# Substitutions in a minibinder against a J domain-containing protein

Sequence of the target, a J domain-containing protein: MNYYDILGVDENADSESIKKAYKKLAKKHHPDLNPENVKSSEEHFKKINEAYHVLIDDKEREKYDQFGSEYIPRKAPQWQATNVWTGTWDYIR

Sequence of the starting minibinder: SNLEEDKRLVMRLERMVRTLERMKRFVKRNFPQEDPRTQRIIRMIKRMLYILKSRITDIKLAYV

Predicted complex (target, then binder):
């Protein structure tokens, strides 16, 4: 299941479509809003965040489109170590 | 200025969340768990927590 499948967007989707899909899925699977299924929600949330960060960045998206299954996300270890919500605030600056 | 106002609002909402989580822990620690009244109070706190956390999430996602 590729990143486009994870976000439910077309492979030609523009940035606004990718953001819209991400926001919908991020809220749906947010662990704070799914306290009865924390582990499952965290797994979905990590996948959604990884897909978003690759597809929203033009350079990373180009690499992903070129290398497909052999693509290694530059930020994968960071996502495992940090809370994405804190990163969201930081990146807004 | 909207961003700074929203950050301030989120901080206030997060304070309210922490207060409600403390109240939930106090009730769980100090009241009999098999009592339906205890469970009703805990459910009420959980509903308030969901509302606040949903609002926090909506605010943060507007800036993604």

All structures and binding changes described here were predicted computationally, not measured.

## T57I/L61D

Checked in silico, T57I/L61D looked like a large downgrade from the starting design. On binder helix 2, Thr57 had rested against target Lys27 and Leu33, while Leu61 had touched target Lys23 and Lys27 and made a backbone hydrogen bond to Lys23. The mutant could not be placed reliably. Aspartate plausibly suited the lysines' hydrocarbon stems less well than leucine, despite its complementary charge.

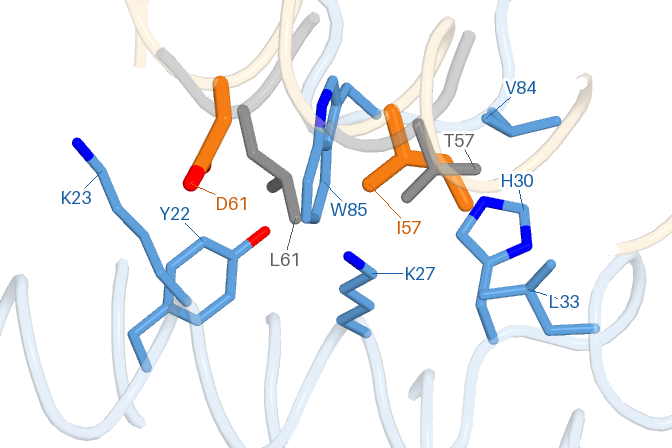
T57I/L61D, with old side chains in gray, new ones in orange and target residues, including Lys23, Lys27 and Leu33, in blue. Only one of the repeated predictions is pictured each time, with dashes for its possible hydrogen bonds; the text counts only contacts that most of the models share.

## K7Y/D58L/K60E

Compared with the current lead, still the starting design, K7Y/D58L/K60E showed a large loss of predicted affinity. Binder Lys7, on helix 1, had lacked a steady partner, but Asp58 had formed a salt bridge with target Lys27, and Lys60 had leaned on target Trp89. The new binding mode was uncertain, although leucine's inability to form that bridge may have contributed.

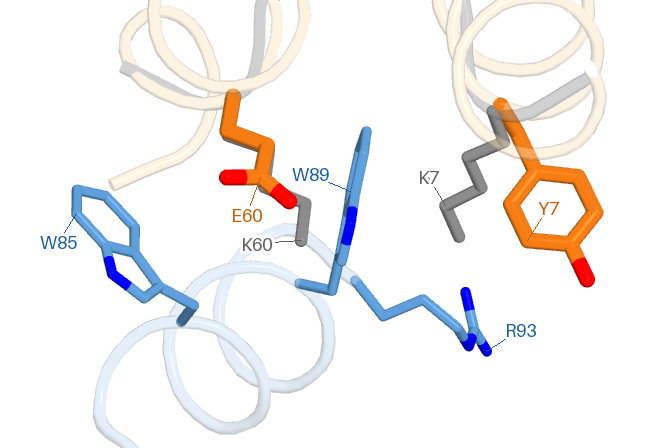
K60E and K7Y superimposed on the earlier pose, near target Trp85, Trp89 and Arg93.

## Y50W/V64I

For Y50W/V64I, modelled binding was on par with the current lead, which was retained. Binder Trp50 preserved the tyrosine's contact with target Leu33 and added a hydrogen bond to its backbone. In the binder's terminal loop, Ile64 kept target Tyr22 but exchanged Lys23 and Tyr52 for Trp85 and Thr88. Binder Lys7 gained a hydrogen bond to the backbone of target Ile92, and binder Lys46 a salt bridge with target Glu36. These additional polar contacts brought no evident net benefit.

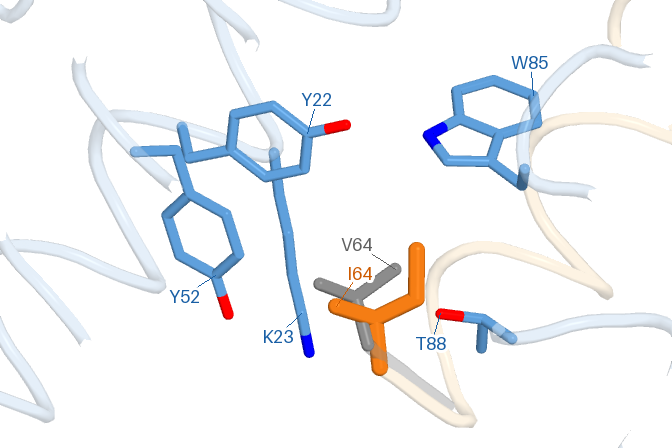
V64I among target Tyr22, Lys23, Tyr52, Trp85 and Thr88.

## Y50I/Y63W/V64W

In silico, Y50I/Y63W/V64W appeared to be a major step down from the current lead. Binder Tyr50 had contacted target Leu33, Tyr63 had grazed target Trp89, and Val64 had nestled against target Tyr22, Lys23 and Tyr52. Adjacent tryptophans may have been too bulky for the binder's tip, but no dependable pose emerged to support that inference.

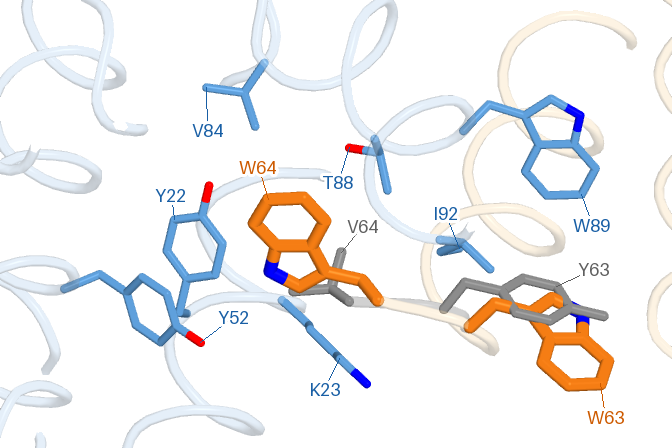
V64W and Y63W near target Tyr22, Tyr52, Trp89 and Ile92.

## Y50P/L61K/V64I

Relative to the current lead, Y50P/L61K/V64I showed a steep fall in computed affinity. Its contacts could not be assigned with confidence. In the binder, proline replaced the ring beside target Leu33 and may have distorted helix 2, while Lys61 put a positive charge where leucine had met target Lys23 and Lys27. Both seemed likelier causes than V64I, which had been tolerated alongside Y50W.

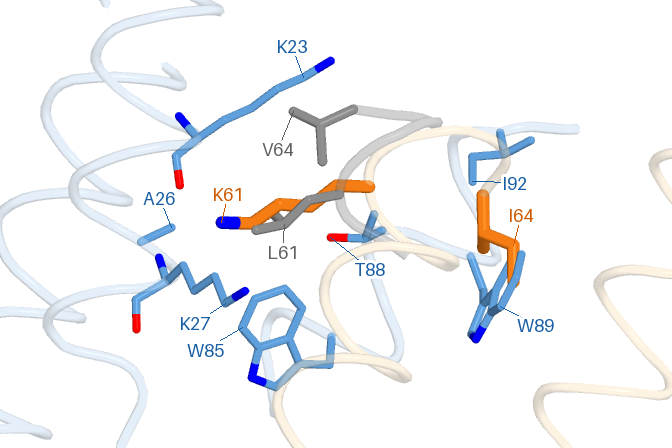
V64I and L61K overlaid on the earlier pose, with target Lys23, Lys27 and Trp85.

## K60I/L61A

Binding of K60I/L61A was predicted to be weaker than that of the current lead. Isoleucine removed the long, charged binder side chain that had lain against target Trp89, and alanine shortened the one reaching target Lys23 and Lys27. Reduced packing was a reasonable explanation, although the mutant's placement remained doubtful.

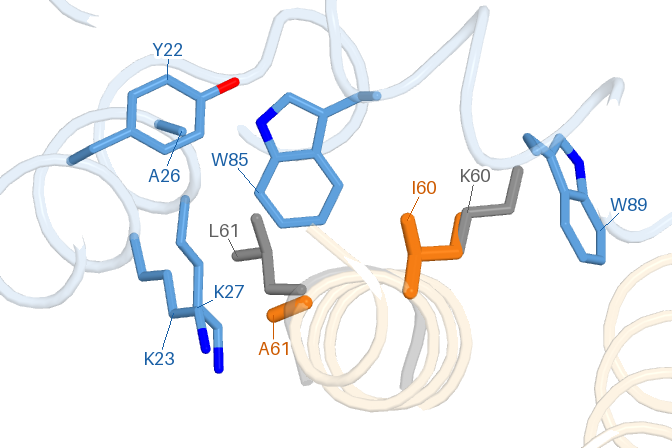
L61A and K60I beside target Lys23, Lys27, Trp85 and Trp89.

## V10A/S54T/L61A

Evaluated computationally, V10A/S54T/L61A looked far poorer than the current lead. Binder Val10, on helix 1, had touched target Trp89, and binder Ser54, on helix 2, had hydrogen-bonded to target Lys27. No reliable complex was obtained. Trimming both Val10 and Leu61 probably removed useful nonpolar surface from each binder helix, though the effect of Thr54 could not be separated.

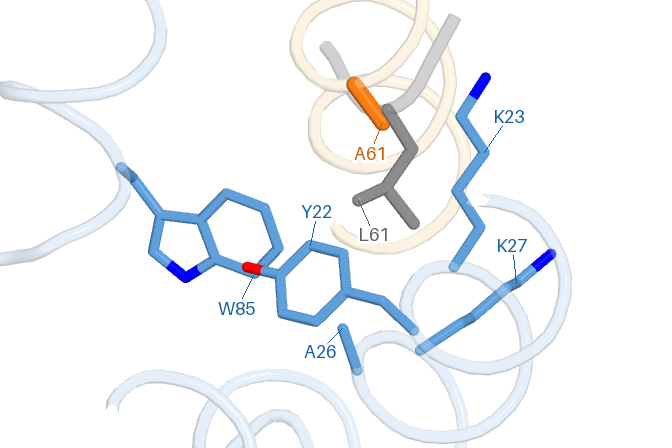
L61A placed on the earlier pose, near target Lys23, Ala26 and Lys27.

## K60L/L61K

Against the current lead, K60L/L61K showed a large drop in expected affinity. The swap preserved composition but put leucine at the binder position facing target Trp89 and lysine at the one facing target Lys23 and Lys27. The resulting geometry was unresolved, so repulsion between lysines remained only a plausible cause.

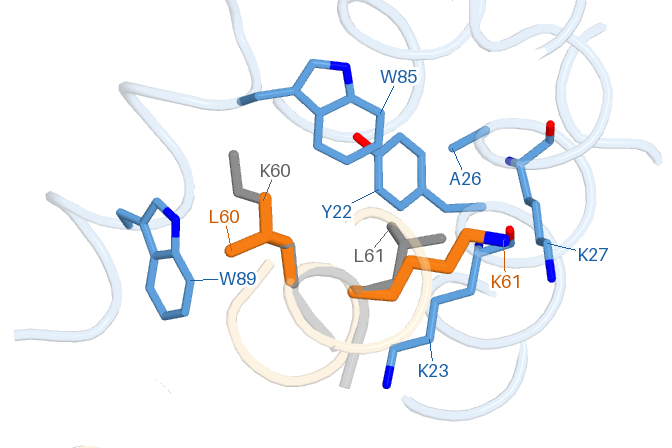
L61K and K60L with target Lys23, Lys27, Trp85 and Trp89.

## S54A/T57I

For S54A/T57I, predicted binding was far stronger than that of the current lead, and both substitutions were carried forward. Binder Ala54 gave up the serine's hydrogen bond to target Lys27 and settled against target Leu33. Binder Ile57 kept the threonine's contacts with target Lys27 and Leu33 and also reached His30 and Trp85, while binder Leu61 lost contact with Lys27.

Replacing two hydroxyl-bearing side chains probably improved the nonpolar fit and reduced the cost of shedding water, although neither substitution was tested alone. The result also suggested that Asp61 had been the liability in T57I/L61D.

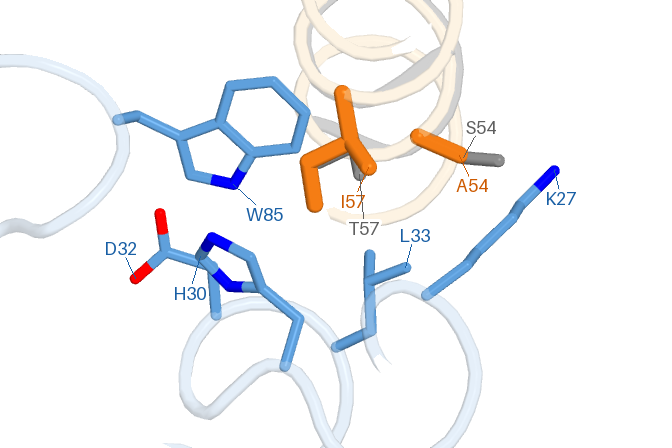
T57I and S54A against target Lys27, His30, Leu33 and Trp85.

## D58E/L61H

Checked in silico, D58E/L61H looked like a severe downgrade from the current lead, now S54A/T57I. Binder Glu58 kept the salt bridge to target Lys27, but neither it nor binder Ile57 packed against that lysine any longer. Binder His61 retained the backbone hydrogen bond and packing with target Lys23 but lacked the contact that leucine made with target Trp85 in the lead. Preserving the polar bonds was apparently insufficient once the surrounding packing loosened.

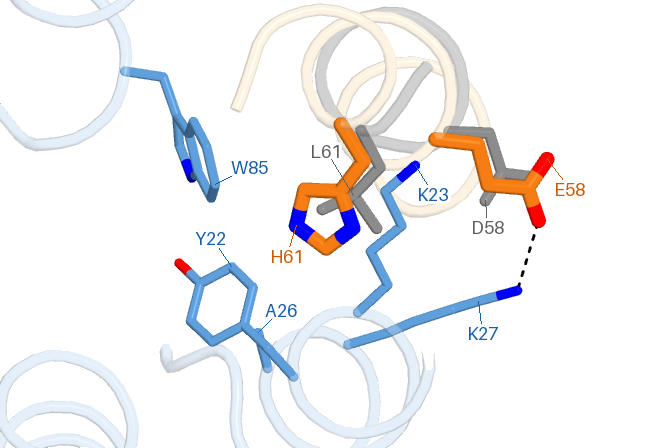
L61H and D58E near target Lys23, Lys27 and Trp85.

## K7E/M11R/E14Q

Compared with the current lead, K7E/M11R/E14Q showed a gain in predicted affinity, and these helix 1 substitutions were all carried forward. Binder Glu7 lay against target Trp89, as Lys7 had in the preceding lead, while positions 11 and 14 had no steady target contact before or after. Binder Val64 gained a contact with target Val84. The contacts did not clearly explain the improvement.

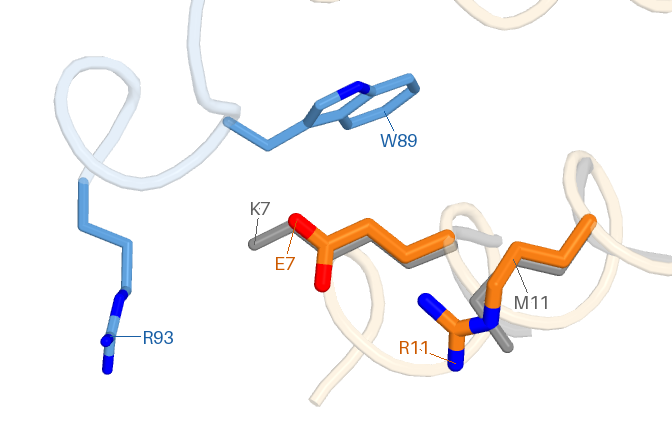
K7E and M11R with target Trp89 and Arg93.

## D58W/K60D

Modelled binding of D58W/K60D was far weaker than that of the current lead. Binder Trp58 still touched target Lys27 but could not form the salt bridge. Binder Lys60 had spanned target Val84, Trp85 and Trp89, whereas the shorter aspartate met Thr88 and Trp89. Binder Ile57 and Leu61 both lost target Trp85, and Ile57 also lost Lys27. New contacts from binder Gln14 and Ile56 to Trp85 apparently did not compensate.

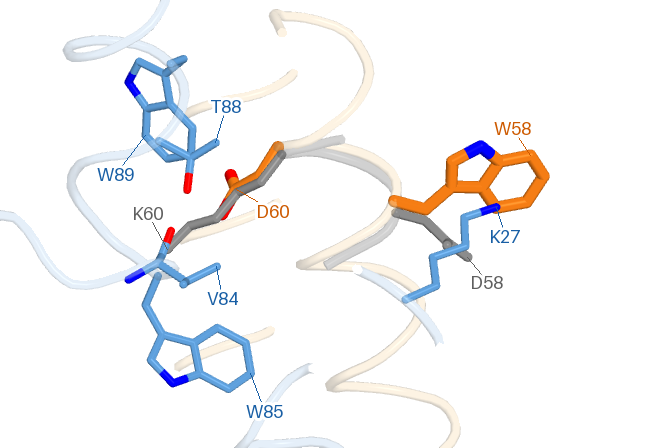
K60D and D58W among target Lys27, Val84, Trp85 and Trp89.

## E7K/I57W

In the calculations, E7K/I57W appeared much worse than the current lead. Restored binder Lys7 still touched target Trp89. Binder Trp57 kept target His30 and Trp85 but lost Lys27 and Leu33. In addition, binder Ala54 parted from target Leu33, and binder Leu61 from target Trp85. The large indole probably disturbed its neighbours' fit, although the reversion at position 7 may also have mattered.

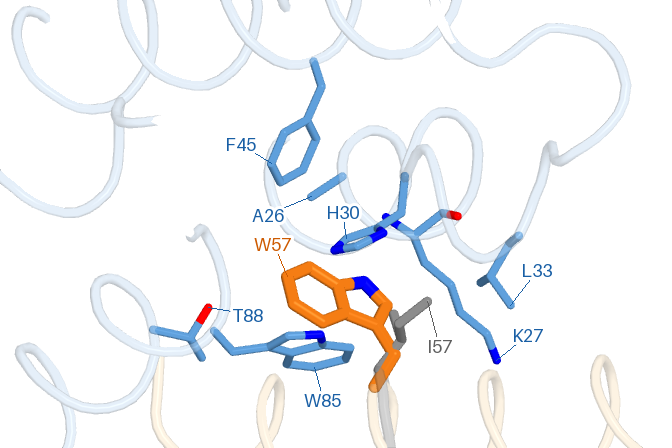
I57W beside target Lys27, His30, Leu33 and Trp85.

## L3G/E7M/V64W

Relative to the current lead, L3G/E7M/V64W showed a large loss of computed affinity. On binder helix 1, Leu3 had contacted target Trp89 and Arg93, and Glu7 had also met Trp89; neither replacement held a steady contact. Binder Trp64 kept target Tyr22 but traded Lys23 and Val84 for Tyr52, and binder Tyr63 lost target Trp89. Uncovering that tryptophan from several sides may have accounted for the decline.

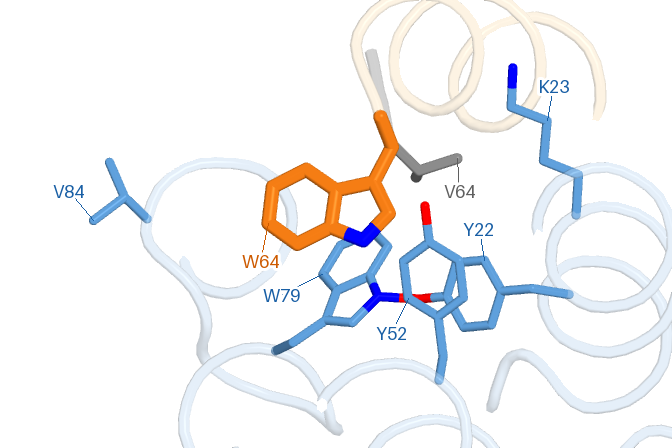
V64W with target Tyr22, Lys23, Tyr52 and Val84.

## E7R/Y63S

For E7R/Y63S, binding was expected to be weaker than that of the current lead. Binder Glu7 had touched target Trp89, and binder Tyr63 had lain against target Trp89 and Ile92, but neither new side chain found a stable partner. The binder shifted, separating its Leu3 and Val10 from target Trp89 and its Ile57 from target Trp85. Serine probably could not replace the ring's broad surface, though arginine's contribution was not isolated.

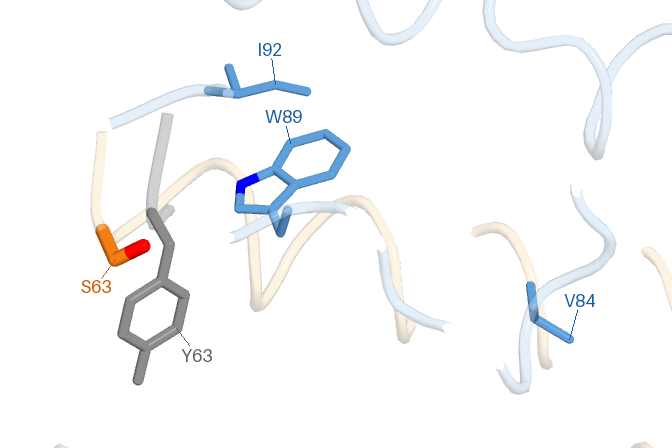
Y63S near target Val84, Trp89 and Ile92.

## L3E/D58T/K60R

Assessed in silico, L3E/D58T/K60R looked like a downgrade from the current lead. Binder Glu3 lost the leucine's contacts with target Trp89 and Arg93, and binder Thr58 offered target Lys27 a hydrogen bond in place of packing and a salt bridge. Binder Arg60 left target Val84, Trp85 and Trp89 for Trp79 and a salt bridge with Asp90. The pose moved, with binder Glu7 and Val10 losing target Trp89 and binder Ile57 losing target Lys27. The new bridge seemingly did not repay these losses.

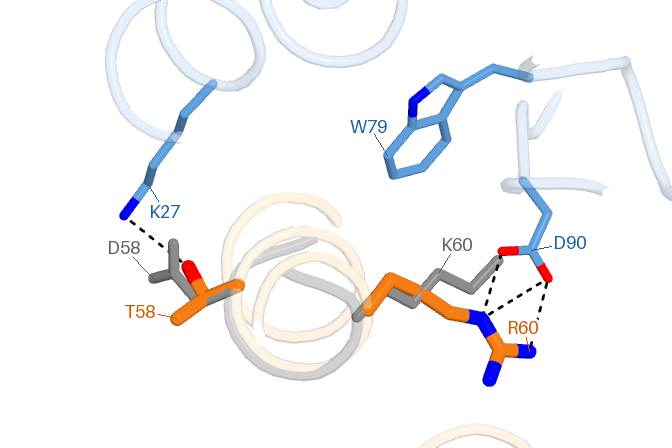
K60R and D58T with target Lys27, Trp79 and Asp90, the old binder superimposed on the new pose.

## The final design

The best design overall carried K7E/M11R/E14Q/S54A/T57I. It was predicted to bind far better than the starting design, with a confidently modelled interface.

Final sequence: SNLEEDERLVRRLQRMVRTLERMKRFVKRNFPQEDPRTQRIIRMIKRMLYILKARIIDIKLAYV

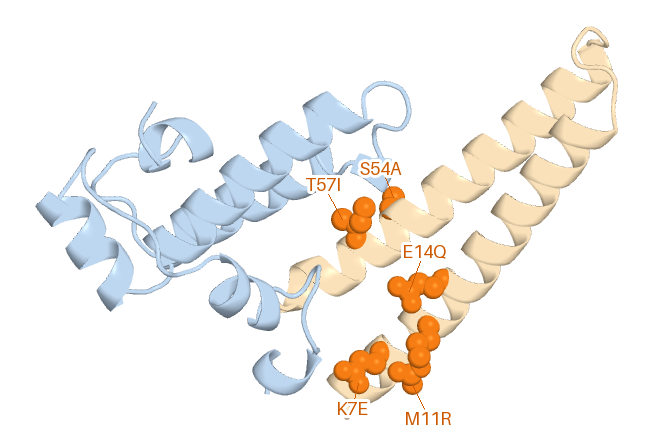
The whole final complex, with the target in pale blue, the binder in pale orange and side chains that differ from the start as orange spheres.

## What the target wants from a binder

The predictions favored a closely fitted nonpolar face on binder helix 2: a small Ala54 against target Leu33, a branched Ile57 among target Lys27, His30, Leu33 and Trp85, and Leu61 against target Lys23 and Trp85. Beside these, binder Asp58 supplied a short acidic partner for target Lys27, and binder Lys60 laid its long side chain across target Val84, Trp85 and Trp89.

They also favored surrounding target Trp89 with binder Leu3, Glu7, Val10 and an aromatic Tyr63. At the binder's edges, position 50 accommodated tyrosine or tryptophan, and position 64 valine or isoleucine. Binder Arg11 and Gln14 accompanied a gain without steadily touching the target.

Because substitutions were always combined, these individual preferences remained inferences. On the binder, the predictions argued against charged, polar or very small residues at 61, replacement of Asp58 or Lys60 even with the same charge, tryptophan at 57 or 64, proline in helix 2, and trimming the side chains around target Trp89.